# Designing a minibinder against a Chloroflexota ester cyclase

The binder covers a surface of this Chloroflexota ester cyclase made mostly of loops, with a short stretch of helix, rich in proline and other nonpolar residues. The 83-residue minibinder has three helices and lays the first two against it. Every structure and binding outcome here is computed rather than measured.

Target sequence: MSTEDNKATVRRWIEEGGNQGNVAVFDELSAPNWVYHDPNFPDAHTLADYKRSITEARSAFPDFHTTIEDVIAEGDKVVMRSTWRGTNTGDFVTPMPLPATGKQVTVMTITIVRFAGGKAVEVWSVGDSLGLFQQLGLIPAPGQAS

Starting binder: DDDDDDDEKLAEYIRRALRFLNKYADVSADKEELEEFEKNLIKYLKAFAERNGLKNFEKYDKPIEEGIEEVEKRFEERQKKKQ

Predicted starting complex, target first:
């Protein structure tokens, strides 16, 4: 599969799976041994875990939307810089419990996807979780004094 | 059994909150920021439990206090290494 085909797969992942909430598309786009790595979600590794996290995110942020800012492909990898936005009108339970805040958030994420046989097989991701919880009002911004 | 399920959920949510607090303590600039987050954490956990009908929150007052004390001890140890 070409790097252009791999980029197209990442775009479908984001648009159909993430933005439209069609989590079944992740099964279509992934190898059976798919594995996930995100230091902010150390207990989430399987595709089932990932689908659950997307469903929870869309429940906490019903207007959840990810914009792809950059996509770079080399060999069997695609690297993506993305920005997701949403309004927190639902309660959180992951990574920690938080009652709905009503706040709007914008969060940058970097993701690396490794492909084999035209399927996603391994994903590394990290987002700005500190910035997320600062925008939600849980964590004080640096330099906010009492 | 429904009460048992609520207890398990609340215990898990408190564990998640304390784990997140410990992670925030690793990047906190000073003690006042950490203490403000600790106060917010307790307030938000109580509010979340109330909104979601999770009973017996007061049962966890002591475990939460102990978790916070442990996080503060680690913070102070890290500050000493910076000196």

All mutations are in the binder. Each design is compared with the parent sequence, the best one so far.

## Design 1

Q: What does R19K do in helix 1?

A: It is predicted to stabilize the complex greatly and becomes the parent sequence. Lysine keeps arginine's salt bridge to target D43, so that contact alone cannot explain the gain. Small shifts elsewhere may contribute: binder A17 now meets target M96, although binder Y24 leaves target L130.

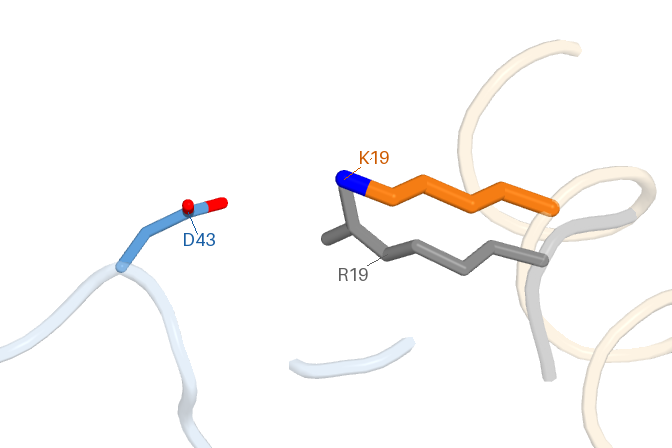
R19K beside target D43, with the old side chain gray, the new one orange and target residues blue. Each close-up shows one of several predicted models, with close polar atoms joined by dashes; only those that persist from model to model count as bonds in the text.

## Design 2

Q: How does Y44A fare in helix 2?

A: The complex is predicted to be strongly destabilized, so the parent sequence stays. Tyrosine lies against target L98, P99, T101, G137 and L138 and hydrogen-bonds to the L136 backbone. Alanine only grazes that patch, and in this sequence nothing seems to make up the loss.

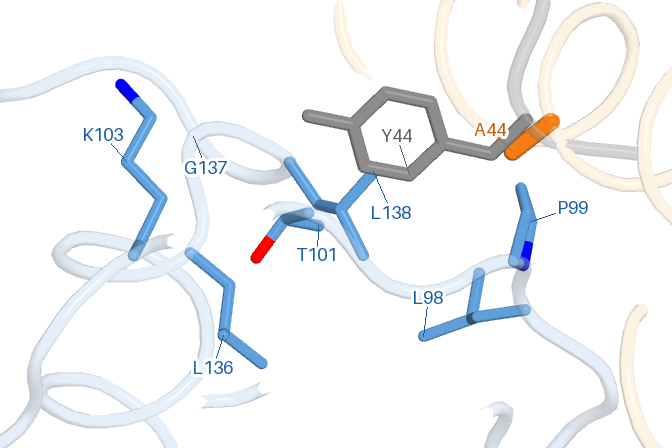
Y44A with nearby target residues, including L98, P99, L136 and L138.

## Design 3

Q: What follows from L41I+Y44R+R51K, all in helix 2?

A: The trio is predicted to destabilize the complex sharply and is dropped. Binder I41 still touches target M96, and K51 keeps the salt bridge to target D91. R44 retains only target L98 and L138 and loses the backbone hydrogen bond, making it a suspect, though unproven.

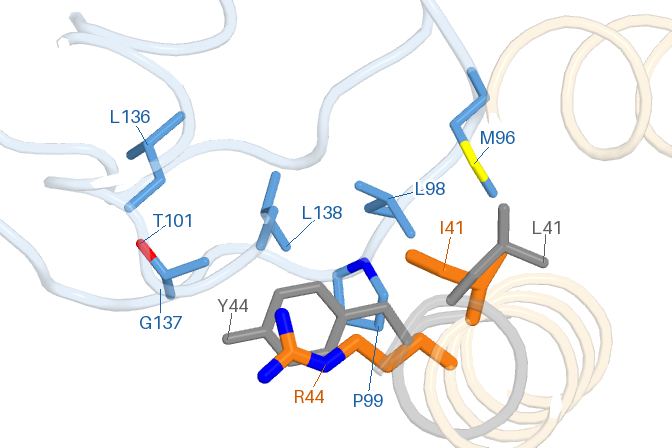
Y44R and L41I among target residues including M96, L98 and L138.

## Design 4

Q: What about F20L+E36H+R51I, spanning both contact helices?

A: Severe destabilization is predicted, and the parent sequence stands. The variant cannot be placed reliably on the target. In the parent, binder F20 nestles among target P95, M96, F133 and L138, E36 rests on P140, and R51 pairs with D91. A smaller nonpolar side chain or either lost charge could be responsible.

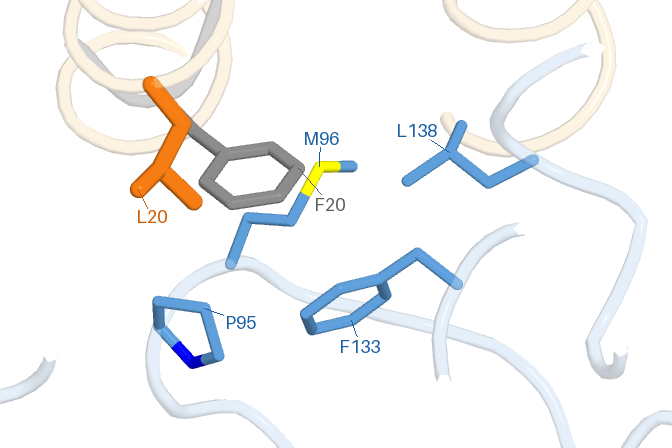
F20L laid onto the earlier design's pose, with target P95, M96, F133 and L138.

## Design 5

Q: What is the effect of A17V in helix 1?

A: It is predicted to destabilize the complex greatly and is discarded. Alanine sits directly against target M96, while the valine variant has no trustworthy binding arrangement. The branched side chain probably needs more room than the site offers.

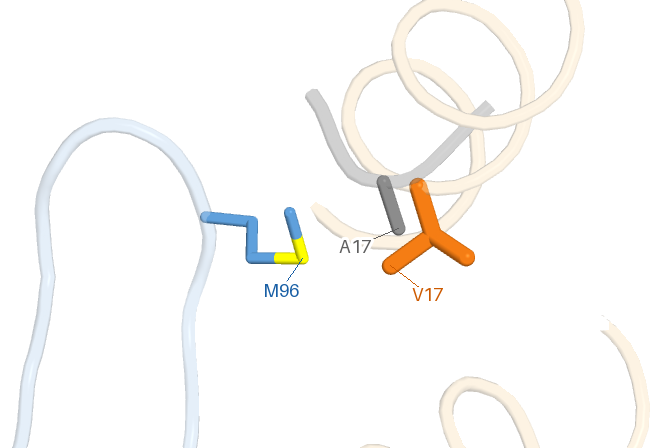
A17V beside target M96.

## Design 6

Q: What does L41I do alone?

A: It is predicted to stabilize the complex and is carried forward. Isoleucine keeps leucine's contact with target M96 and adds L138, suggesting that its shape better fits this nonpolar spot. Binder Y24, V27 and F37 also gain contacts, while Y44 loses its backbone hydrogen bond. L41I was therefore probably not what hurt design 3.

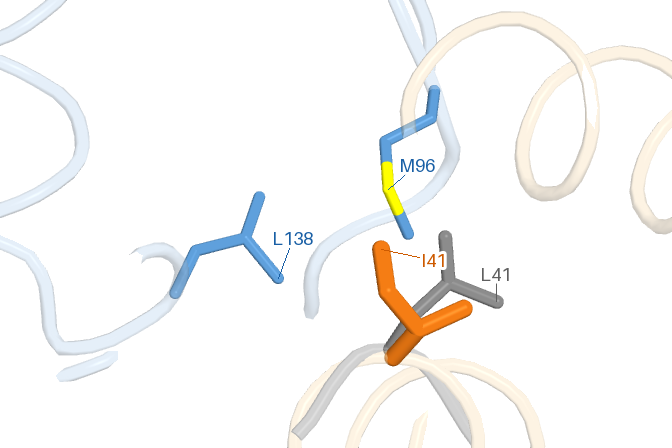
L41I with target M96 and L138.

## Design 7

Q: How does R16K+V27Y+R51K compare?

A: The prediction is a more stable complex, making this the new parent sequence. Binder position 16 trades contact with target M96 and a hydrogen bond to the V93 backbone for a hydrogen bond to T94. Y27 offers target L130 a broader surface than valine does, and K51 preserves the salt bridge to target D91. No single mutation can take the credit.

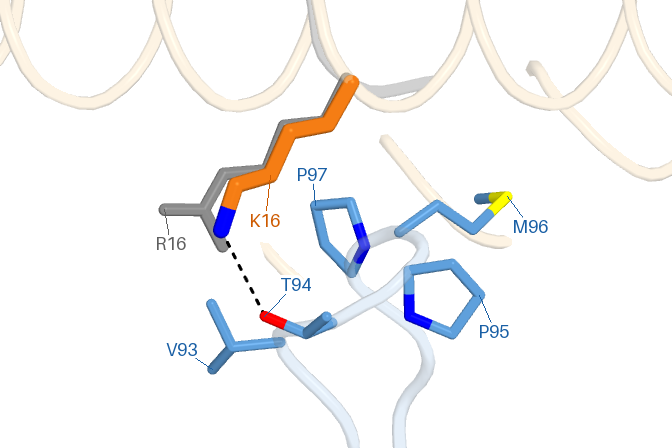
R16K beside the target loop from V93 to P97.

## Design 8

Q: What happens with F37Q in helix 2?

A: The complex is predicted to be heavily destabilized, and F37 stays. Its ring covers target L138, I139 and P140, whereas polar glutamine reaches only P140. Binder N40 also loses its hydrogen bonds to the target backbone at G137 and L138. This patch appears to need a large nonpolar partner.

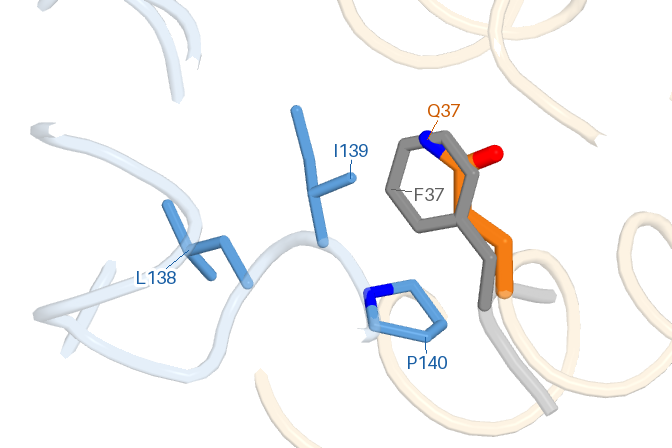
F37Q with target L138, I139 and P140.

## Design 9

Q: What does A17F do?

A: It is predicted to destabilize the complex strongly and is not kept. Phenylalanine extends beyond target M96 to P97 and L98, but more contact need not mean a better fit. As with valine, crowding is the likely cause.

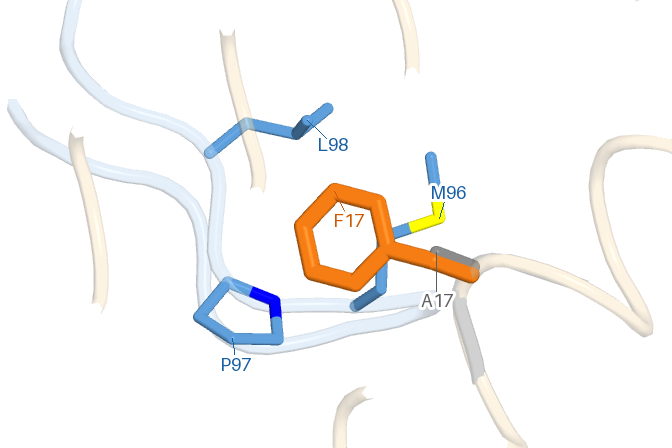
A17F with target M96, P97 and L98.

## Design 10

Q: What comes of E35K in helix 2?

A: Predicted stability is essentially unchanged, as is the parent sequence. Neither side chain holds a lasting contact with the target, which may be why the charge reversal matters so little.

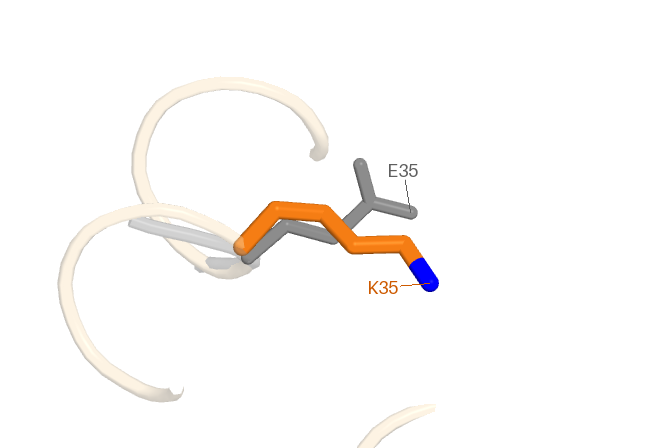
E35K, with no target residue close enough to draw.

## Design 11

Q: And R74K, in helix 3?

A: It is predicted to leave the complex about as stable as before and is not adopted. The positive charge remains, and neither residue engages the target consistently.

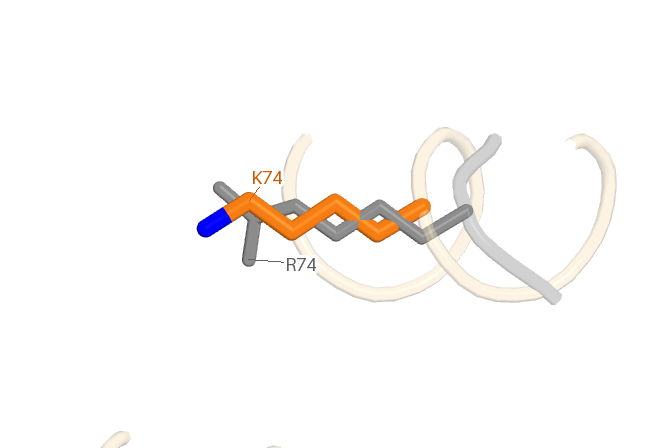
R74K, with no target residue near enough to show.

## Design 12

Q: How does A29P+F37A+N52K fare, in the first connecting loop and helix 2?

A: The combination is predicted to destabilize the complex, so the parent sequence holds. Binder A37 only brushes target L138, I139 and P140, which the ring had covered. K52 gains a salt bridge to target D91, and position 29 stays clear of the target. Losing F37 is the likeliest cause, in line with design 8.

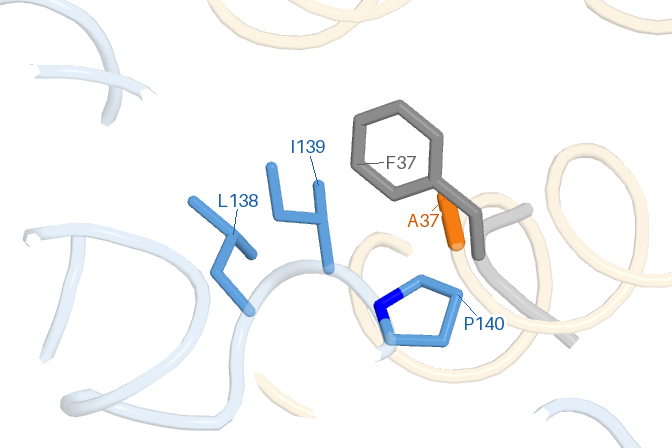
F37A with target L138, I139 and P140.

## Design 13

Q: What results from K23F+D30T+Y44A?

A: Together they are predicted to stabilize the complex and form the new parent sequence. Binder K23 hardly reaches target P39 and N40, but F23 settles against N40 and P42, where proline suits an aromatic ring. Binder K19 regains its salt bridge to target D43, and T30 makes no steady contact.

Binder A44 again only skims the target. Its companions may offset the loss, or tyrosine may matter less now that its hydrogen bond is already gone. These mutations are not tested separately in this parent.

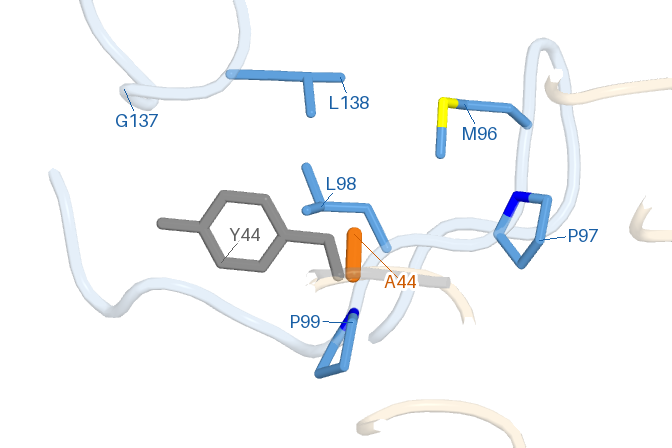
Y44A with target residues including L98, P99 and L138.

## Design 14

Q: What does Y24E+E36R+F37Y do across helices 1 and 2?

A: A large destabilization is predicted, and the mutations are dropped. No dependable pose emerges. In the parent, binder Y24 covers target L130, F133 and I139, E36 touches P140 and hydrogen-bonds to S146, and F37 covers L138 to P140. Bringing a charge and a hydroxyl to nonpolar surfaces may be costly, but the reversal at 36 could also contribute.

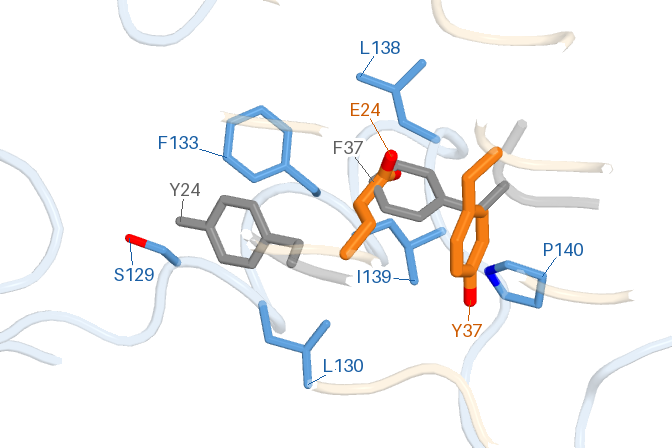
F37Y and Y24E with target residues including L130, F133, L138, I139 and P140.

## Design 15

Q: What about S28L+L34F+D61L, in a loop and helices 2 and 3?

A: The complex is predicted to be neither stabilized nor destabilized appreciably, so the parent sequence remains. Binder L28 just grazes target I139 and P140, F34 and L61 make no steady contact, and I41 loses target L138. The added nonpolar surface seems to find little to cover.

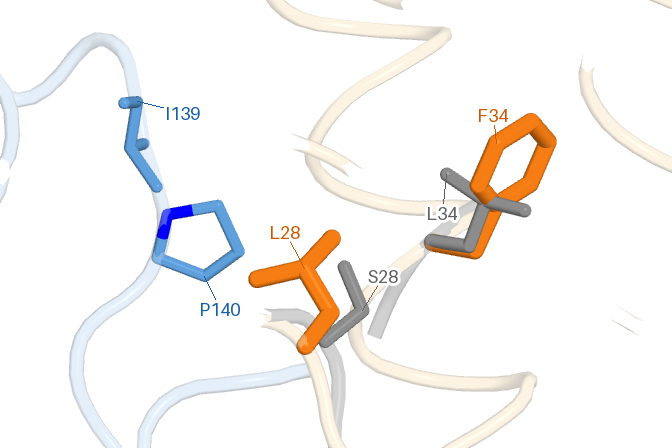
S28L and L34F with target I139 and P140.

## Design 16

Q: What is the effect of E50K in helix 2?

A: Predicted stability stays about level, and the mutation is not retained. Neither glutamate nor lysine has a regular partner on the target.

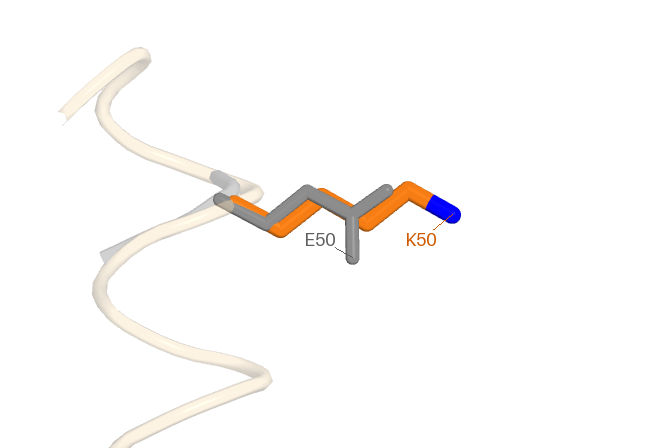
E50K, with no target residue within drawing range.

## What this target wants from a binder

The best sequence is design 13, carrying R16K+R19K+K23F+V27Y+D30T+L41I+Y44A+R51K. Its complex is confidently modelled and predicted to be far more stable than the starting one.

Final binder: DDDDDDDEKLAEYIRKALKFLNFYADYSATKEELEEFEKNIIKALKAFAEKNGLKNFEKYDKPIEEGIEEVEKRFEERQKKKQ

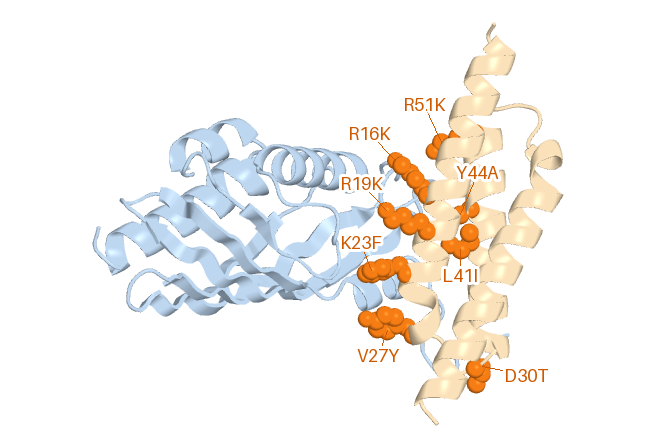
The whole final complex, with the target pale blue, the binder pale orange and side chains that differ from the start as orange spheres.

The predictions favor a nonpolar center around target M96, F133 and L138 to P140, covered by binder F20, Y24, F37 and I41. Single mutations support phenylalanine at 37, isoleucine at 41 and a small alanine at 17, while the evidence for F20 and Y24 comes from combinations. Binder Y13, L45 and F48 cover the target loop around P97 but are never varied.

Around that center, the favored design places binder K19 and K51 against target D43 and D91, with hydrogen bonds from binder K16, E33, E36 and N40. Aromatic rings at 23 and 27 appear helpful, though only in combination.

The predictions argue against enlarging position 17, making 37 small or polar, and replacing Y44 without regard to the surrounding sequence. Mutations at binder positions with little target contact, such as 35, 50 and 74, bring no predicted gain.